A phenylalanine on a strand of the thiamine biosynthesis protein ThiS offers an antibody Fv an aromatic foothold, in a site shared with a helix and several loops.

The target sequence: MKITFNGQVMECNAQSLQAFISATDAKEPYAVALNGQFVPRSQCQSTILSEGDSIELLSPIQGG

The starting Fv: VH: EVQLVQSGAEVKKPGASVKVSCKASGYTFTDLNIHWVRQAPGQGLEWIGGIEVEYGILIYRRKFQGRVTMTADTSTSTVYMELSSLRSEDTAVYYCARLEDHSLHYWGQGTLVTVSS VL: DVQVTQSPSSLSASVGDRVTITCRSSQSHDLFGILSSFSWYLHKPGKAPQLLIYEASNRASGVPDRFSGSGSGTDFTLTISSLQPEDFATYYCMQYRDFTSTFGQGTKVEIK

Here is the predicted structure of the unmutated complex.
């Protein structure tokens, strides 16, 4: 399926949001948004991805 | 030990396609993340695209969109890169490399693809 | 698209010299930069590229202590504290961001 990750279009066959996040190898801390809405981390495993979904991983930008 | 072994050199005519293989040896991880990089004569390194095998995550550099296809055979731990509509400018050494810690830690030996009329 | 500008494009140096190579990304590490990383590679003709530095400052296994990396944001530096004969090669930086990679143009380090 086609998704957008942090503004980048890509192909992805991950079924859940958690599976996709695992593939990013992102390091804590971060927040997750799906289609502009934050998703609690406890809900990522049960959140199913669909064609055209937009995923964002966000972290607090740390000053210097 | 982890090794990436690529298929042998290819000579192609303009307009043809080439398919290069990259076999990972050692333990097969379901999280293979293989990227392709080329170097044309006299030029620098150029990223082509990547495939994360477990979840089928595919991304291509925009320049190659529509001409490149990356696939995987998990049973043989092998990834493939196919580049179509070849031009003389596509003459290069093509490398596969395994992404780890957001960097290309392991590299294949390279595959020379020559496009000549 | 991200652009990575490497400087200088070439330099001449003697064995024992301190060498500094810089890279600048056109895109800062902002809200979407949590998956960003900078790495440095050495490339000699006829050989595959070799990773020197990952995550801006970590030396890869087997890389001598004379190689060091630093930087953050958009500006990154590779330093060779005392150039050795085997260090004459072309050096590339690479920015990784969100499954994509962009190489700098390369810096050829030549013997003076």
């Amino acid at each position: 399926m086609k998704i957008t990750f942090n503004g980048q279009v890509m192909e992805c066959n991950a079924q859940s949001l958690q599976a996709f996040i695992s593939a990013t190898d992102a390091k804590e801390p971060y927040a997750v948004a799906l289609n502009g809405q934050f998703v609690p981390r406890s809900q990522c495993q049960s959140t199913i991805l669909s064609e055209g979904d937009s995923i964002e991983l966000l972290s607090p930008i740390q000053g210097g | 030990e982890v090794q990436l072994v690529q298929s042998g050199a290819e000579v192609k005519k303009p307009g043809a396609s080439v398919k290069v293989s990259c076999k990972a040896s050692g333990y097969t991880f379901t999280d293979l993340n293989i990227h392709w990089v080329r170097q044309a004569p006299g030029q620098g390194l150029e990223w082509i695209g990547g495939i994360e095998v477990e979840y089928g995550i595919l991304i291509y550099r925009r320049k190659f969109q529509g001409r490149v296809t990356m696939t995987a055979d998990t049973s043989t731990s092998t990834v493939y890169m196919e580049l179509s509509s070849l031009r003389s400018e596509d003459t290069a050494v093509y490398y596969c490399a395994r992404l780890e810690d957001h960097s290309l830690h392991y590299w294949g030996q390279g595959t020379l693809v020559t496009v000549s009329s | 698209d991200v652009q990575v500008t490497q400087s200088p494009s070439s330099l001449s140096a003697s064995v024992g010299d301190r060498v500094t190579i810089t890279c600048r990304s056109s895109q800062s590490h902002d809200l979407f930069g949590i998956l960003s990383s900078f790495s440095w590679y050495l490339h000699k003709p006829g050989k595959a590229p070799q990773l020197l530095i990952y995550e801006a400052s970590n030396r890869a296994s087997g890389v001598p202590d004379r190689f060091s990396g630093s930087g953050s944001g958009t500006d990154f530096t590779l330093t060779i504290s005392s150039l050795q004969p085997e260090d004459f090669a072309t050096y590339y930086c690479m920015q990784y961001r969100d499954f994509t990679s962009t190489f700098g143009q390369g810096t050829k380090v030549e013997i003076k």

All structures and binding changes here are computed, and none has been checked by experiment. Binder residues are marked HC (heavy chain) or LC (light chain) and numbered sequentially along each chain; unmarked residues belong to ThiS.

Where does a candidate with HC Tyr55 to Phe and LC Ile34 to Leu land relative to the start? The tyrosine rests on Ala14, Ala19 and Ala23, the isoleucine on Tyr30 and Leu57 through Ser59.

On par, by prediction, so neither is kept. The leucine loses Tyr30, while the phenylalanine covers the same alanines, suggesting the hydroxyl is dispensable.

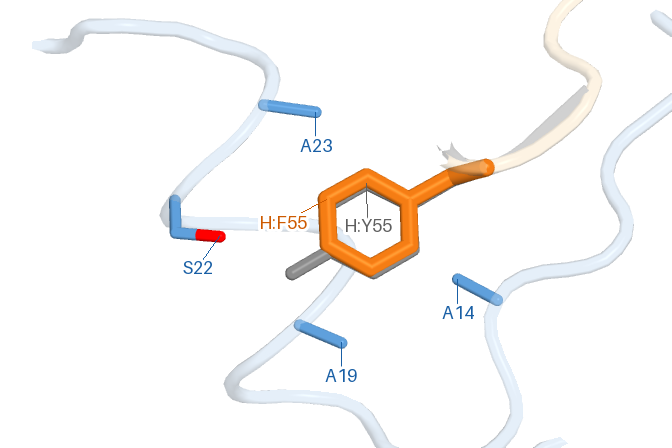
HC Tyr55 to Phe beside Ala14, Ala19 and Ala23, with the old side chain gray, the new orange and the target blue. Each close-up shows one of several predicted models, with close polar atoms joined by dashes; a bond that most other predictions lack is treated as absent in the text.

How does LC Leu31 to Tyr with LC Ile34 to Phe fare? The leucine grazes Ser59 and Ile61, beside the isoleucine's patch.

About equally in the model, and the start stays. The tyrosine finds no lasting partner, and the phenylalanine meets Ala26, Tyr30 and Gln62, perhaps an even trade.

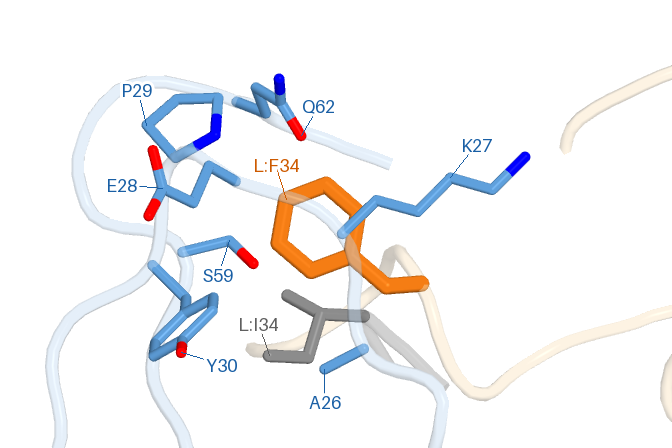
LC Ile34 to Phe near Ala26, Tyr30 and Gln62.

True or false: HC Leu58 to Ile with LC Leu31 to Gly weakens binding? The HC leucine lies against Glu11, their backbones hydrogen-bonded; the LC leucine only skims ThiS.

False: predicted binding strengthens, making this the best design so far. HC Ile58 keeps the backbone bond and LC Gly31 still makes scant contact. Glycine may free the loop, but the contacts leave the gain unexplained.

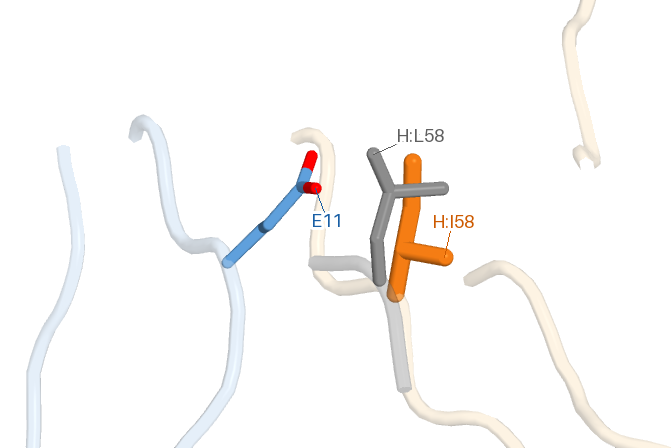
HC Leu58 to Ile beside Glu11.

Is the effect of HC Glu52 to Lys, LC Gly33 to Ala and LC Arg97 to Tyr positive, negative or null? The glutamate brushes Ala23, the glycine brushes Leu57 and Ser59, and the arginine has no stable partner.

Positive, as computed, and all three carry forward. LC Ala33 settles against Tyr30 and Leu57, bonding to the latter's backbone. Hydrogen bonds also link LC Gly31 with Ser59 and HC His102 with Asp25. The added methyl may steady its loop, though credit cannot be divided.

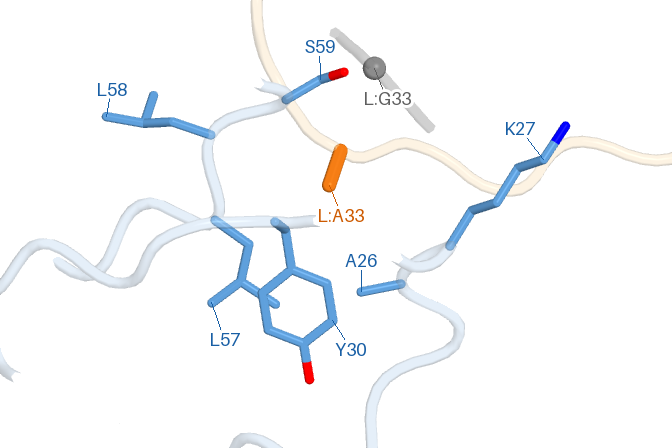
LC Gly33 to Ala near Tyr30 and Leu57, with the old binder overlaid on the new pose.

Do HC Ile59 to Leu, LC Asp98 to Glu and LC Phe99 to Thr push affinity up or down? The isoleucine touches Gln8 and Met10, the aspartate Phe5, and the phenylalanine Phe5, Met10, Ala23 and Thr24.

Sharply down, by prediction. The binder shifts, the leucine loses Gln8, the glutamate bonds to Asn6, and the threonine reaches only Phe5 and Met10. Removing the ring plausibly leaves this hydrophobic patch underfilled.

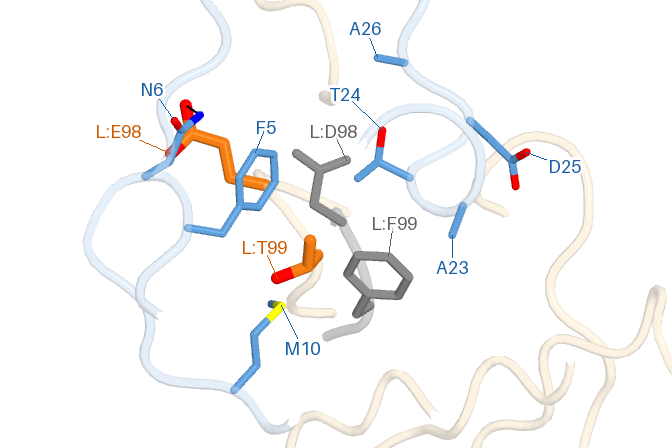
LC Phe99 to Thr and LC Asp98 to Glu around Phe5, Asn6 and Met10.

Would HC Gly56 to Gln with LC Phe32 to Trp give a better binder? The glycine skims Glu11 through Asn13; the phenylalanine meets Asn6, Glu56 and Leu58.

No, an equivalent one is expected, and neither is kept. The glutamine leans on Asn13 while the tryptophan retains only Asn6, so gain and loss may cancel.

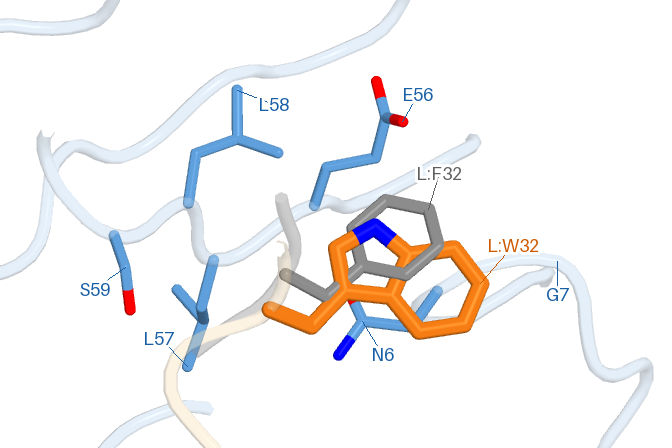
LC Phe32 to Trp near Asn6, Glu56 and Leu58.

Where does HC Tyr55 to Val with LC Gly31 to Tyr land? The old ring covers Ala14, Ala19 and Ala23, and the glycine bonds to Ser59's backbone.

Below the best design so far, by calculation. The valine misses Ala19, and the new tyrosine exchanges the Ser59 bond for contact with Leu58. Either loss could matter.

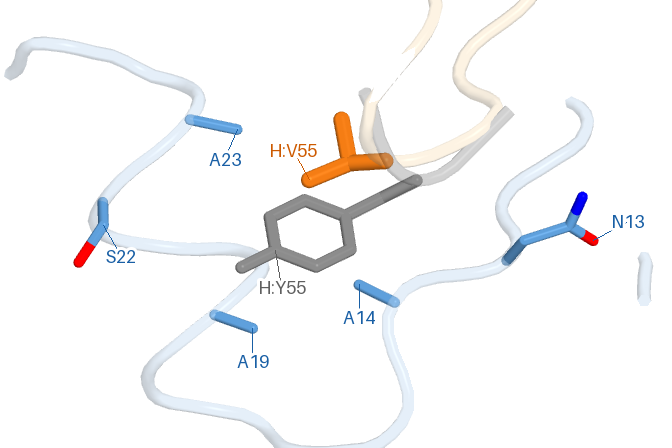
HC Tyr55 to Val beside Ala14, Ala19 and Ala23.

How does HC Ile58 to Tyr with LC Gly31 to Asp fare? The old residues make backbone bonds with Glu11 and Ser59, respectively.

Far worse, in the model. The binder moves, the tyrosine keeps its bond but no longer lies against Glu11, and the aspartate loses hold of ThiS. Both side chains may fit poorly where backbones approach closely.

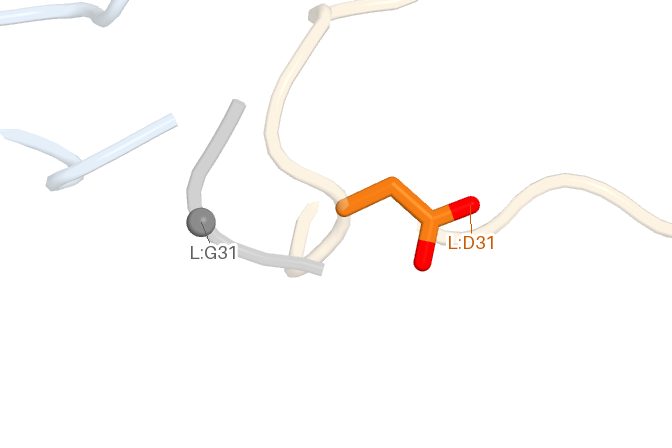
LC Gly31 to Asp, with the old binder overlaid on the new pose.

True or false: HC Tyr55 to Met, LC Gly31 to Lys and LC Ala33 to Val weaken binding? The originals engage the alanine patch, Ser59, and Tyr30 with Leu57, respectively.

True, according to the prediction. The methionine misses Ala23, and both LC positions lose their backbone bonds, suggesting that bulk hinders this loop's approach.

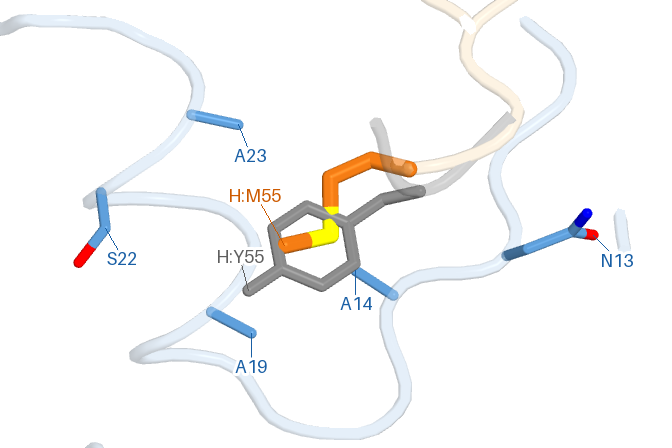
HC Tyr55 to Met near Ala14, Ala19 and Ala23.

Is the effect of LC Gly31 to Leu with LC Ala33 to Gly positive, negative or null? These reversions replace residues bonded to Ser59 and Leu57.

Negative, as computed. Both bonds disappear, along with alanine's packing, which suggests that this pair contributes to the earlier gains.

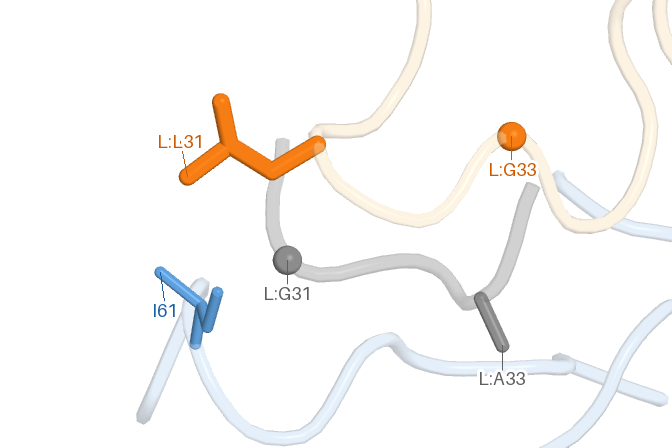
LC Ala33 to Gly and LC Gly31 to Leu near Ile61, with the old binder overlaid on the new pose.

Does LC Asp30 to Arg with LC Phe99 to Asp move affinity up or down? The old aspartate has no regular contact; the ring spans Phe5, Met10, Ala23 and Thr24.

Predicted affinity falls steeply. The arginine merely brushes Asn6, and LC Asp99 hardly reaches Phe5 and Met10. A short, charged group probably suits these greasy neighbors badly.

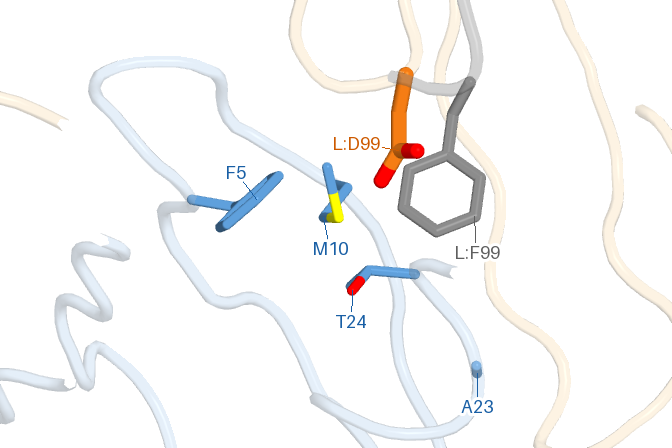
LC Phe99 to Asp among Phe5, Met10, Ala23 and Thr24.

Would ordering HC Ile58 to Lys with LC Leu35 to Asn bring a better binder? The isoleucine sits against Glu11, the leucine against Asp25.

No, a worse one is expected. The lysine keeps the Glu11 contacts and the asparagine bonds to Thr24's backbone. The cost may lie elsewhere, as HC Ile57 leaves Phe20 and LC Gly31 loses its Ser59 bond.

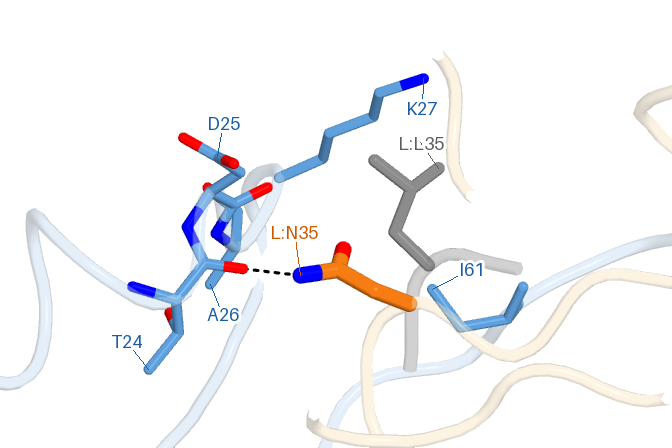
LC Leu35 to Asn beside Thr24 and Asp25.

Where does a candidate with LC Gly31 to Tyr, LC Ile34 to Phe and LC Asp98 to Asn land? The glycine bonds to Ser59, the isoleucine grazes Lys27, and the aspartate touches Phe5 near Asp25.

Below the best design so far, by prediction. The phenylalanine packs broadly, including on Tyr30 and Leu57, and the asparagine bonds to Phe5's backbone. However, the tyrosine trades the Ser59 bond for contact with Ile61, and HC His102 loses its Asp25 bond, possibly outweighing those additions.

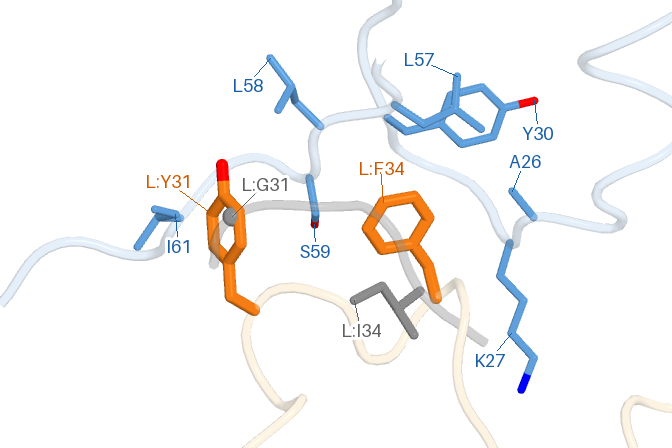
LC Ile34 to Phe and LC Gly31 to Tyr near Tyr30, Leu57 and Ile61.

How does LC Asp30 to Ser with LC Asp98 to Lys fare? Only the latter aspartate engages ThiS, at Phe5.

Much worse, in the model. The serine stays unengaged and the lysine bonds to Asn6's backbone, but the binder repositions, breaking the LC Gly31 and HC His102 bonds. Lysine may be too long here.

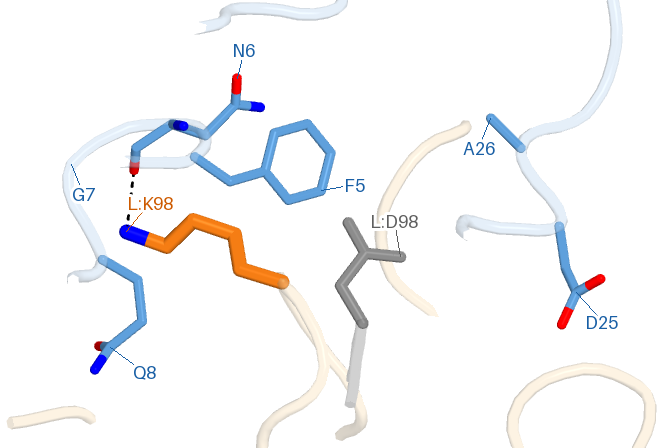
LC Asp98 to Lys near Phe5, Asn6 and Asp25.

True or false: LC Ala33 to Leu with LC Leu35 to Asn weakens binding? The alanine contacts Tyr30 and Leu57, the outgoing leucine Asp25.

False: computed binding hardly changes, and neither is kept. In an altered pose, LC Leu33 disengages and LC Asn35 meets Ala26. A salt bridge between LC Glu55 and Lys27 may offset lost hydrogen bonds.

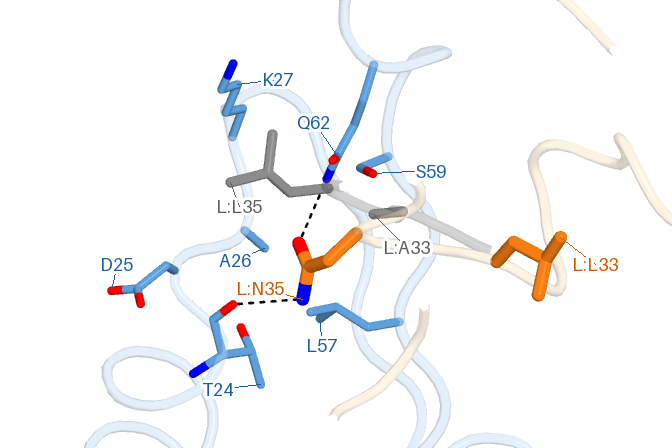
LC Leu35 to Asn and LC Ala33 to Leu around Asp25, Ala26 and Leu57.

Is the effect of LC Asp30 to Glu with LC Asp98 to Asn positive, negative or null? The first aspartate lacks a partner; the second touches Phe5 close to the like-charged Asp25.

Positive, by calculation, and both are kept. The glutamate remains unengaged, while the asparagine stays on Phe5 and bonds to its backbone. Removing repulsion without adding bulk is a likely reason, though this replacement is never tested alone.

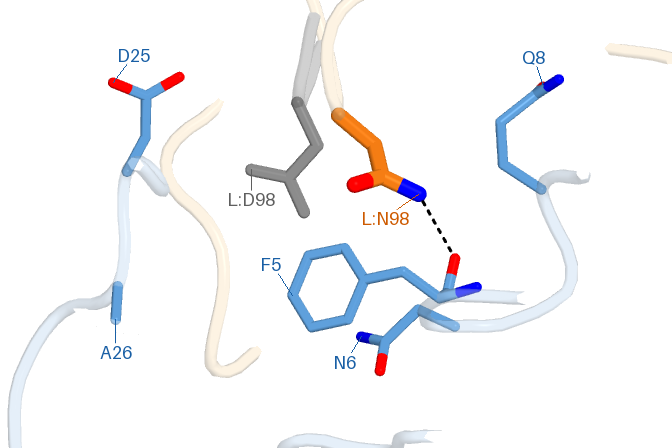
LC Asp98 to Asn beside Phe5 and Asp25.

Does HC Ile58 to Tyr with HC Asp101 to Gly push affinity up or down? The isoleucine holds Glu11; the aspartate makes no lasting contact.

Far down, by prediction. The binder shifts, the tyrosine loses the Glu11 bond, and the glycine only skims Asp25. Both candidates carrying HC Tyr58 drop heavily, casting suspicion on the ring.

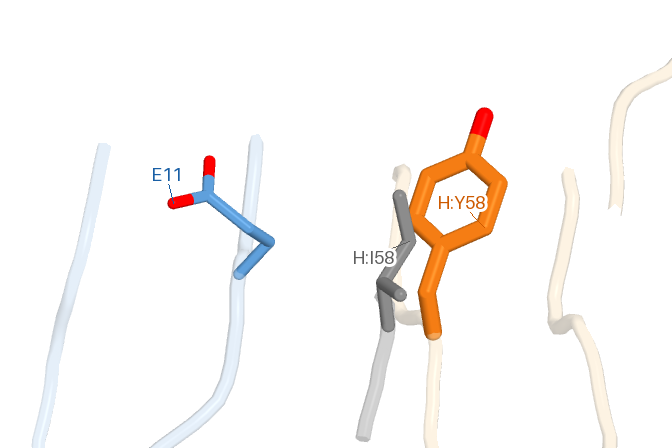
HC Ile58 to Tyr beside Glu11.

Would LC Gly31 to Ile, LC Phe32 to Tyr and LC Tyr97 to Phe give a better binder? The originals bond to Ser59, rest on Gln62 and brush Asn6, respectively.

No, a much worse one is expected. The isoleucine only grazes Ser59, both rings are unengaged, and LC Ala33 loses Lys27 and Leu57. A branched residue replacing glycine may distort the loop.

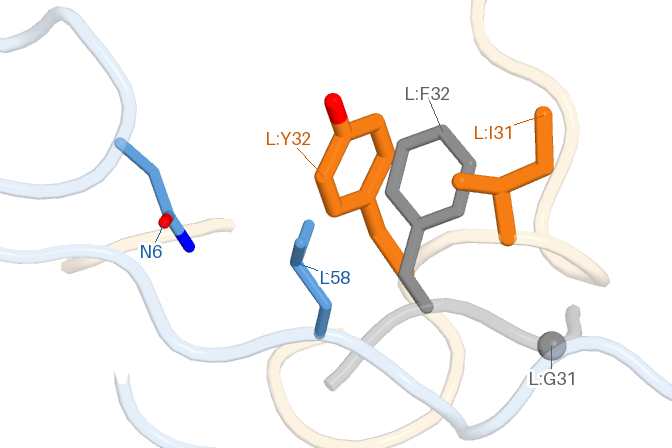
LC Gly31 to Ile and LC Phe32 to Tyr near Asn6 and Leu58, with the old binder overlaid on the new pose.

Which design comes out best? It carries HC Lys52 and HC Ile58, with LC Glu30, LC Gly31, LC Ala33, LC Tyr97 and LC Asn98. It is predicted to be far better than the start, and its interface is modelled with confidence.

Its sequence: VH: EVQLVQSGAEVKKPGASVKVSCKASGYTFTDLNIHWVRQAPGQGLEWIGGIKVEYGIIIYRRKFQGRVTMTADTSTSTVYMELSSLRSEDTAVYYCARLEDHSLHYWGQGTLVTVSS VL: DVQVTQSPSSLSASVGDRVTITCRSSQSHEGFAILSSFSWYLHKPGKAPQLLIYEASNRASGVPDRFSGSGSGTDFTLTISSLQPEDFATYYCMQYYNFTSTFGQGTKVEIK

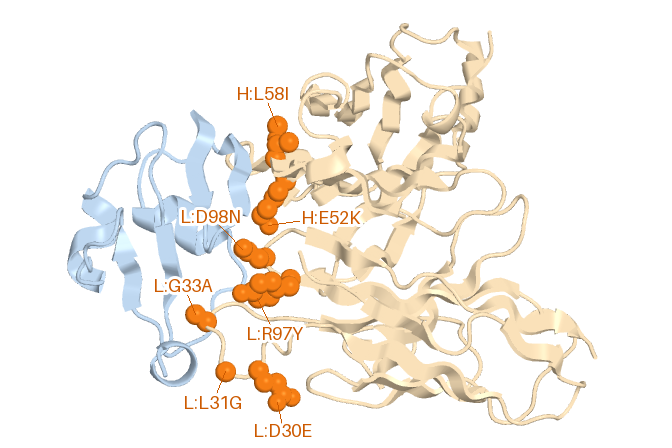
The final complex, with ThiS pale blue, the binder pale orange and the replaced side chains as orange spheres.

What, then, does ThiS want from a binder? The predictions favor an aromatic ring at LC position 99 against Phe5 and Met10, beside a compact, neutral LC Asn98. They favor small residues, LC Gly31 and LC Ala33, where the loop's backbone bonds to the target. HC Ile57, HC Ile58 and HC Ile59 supply aliphatic packing along the Gln8 to Cys12 strand, and a ring at HC position 55 covers the alanines. HC His102 bonds to Asp25 in the best design, although one candidate loses that bond without a net penalty.

The predictions discourage small polar residues at LC position 99, long charged ones at LC position 98, tyrosine at HC position 58, and giving up LC Gly31 once it bonds to Ser59. Because every candidate combines replacements, each preference remains an inference.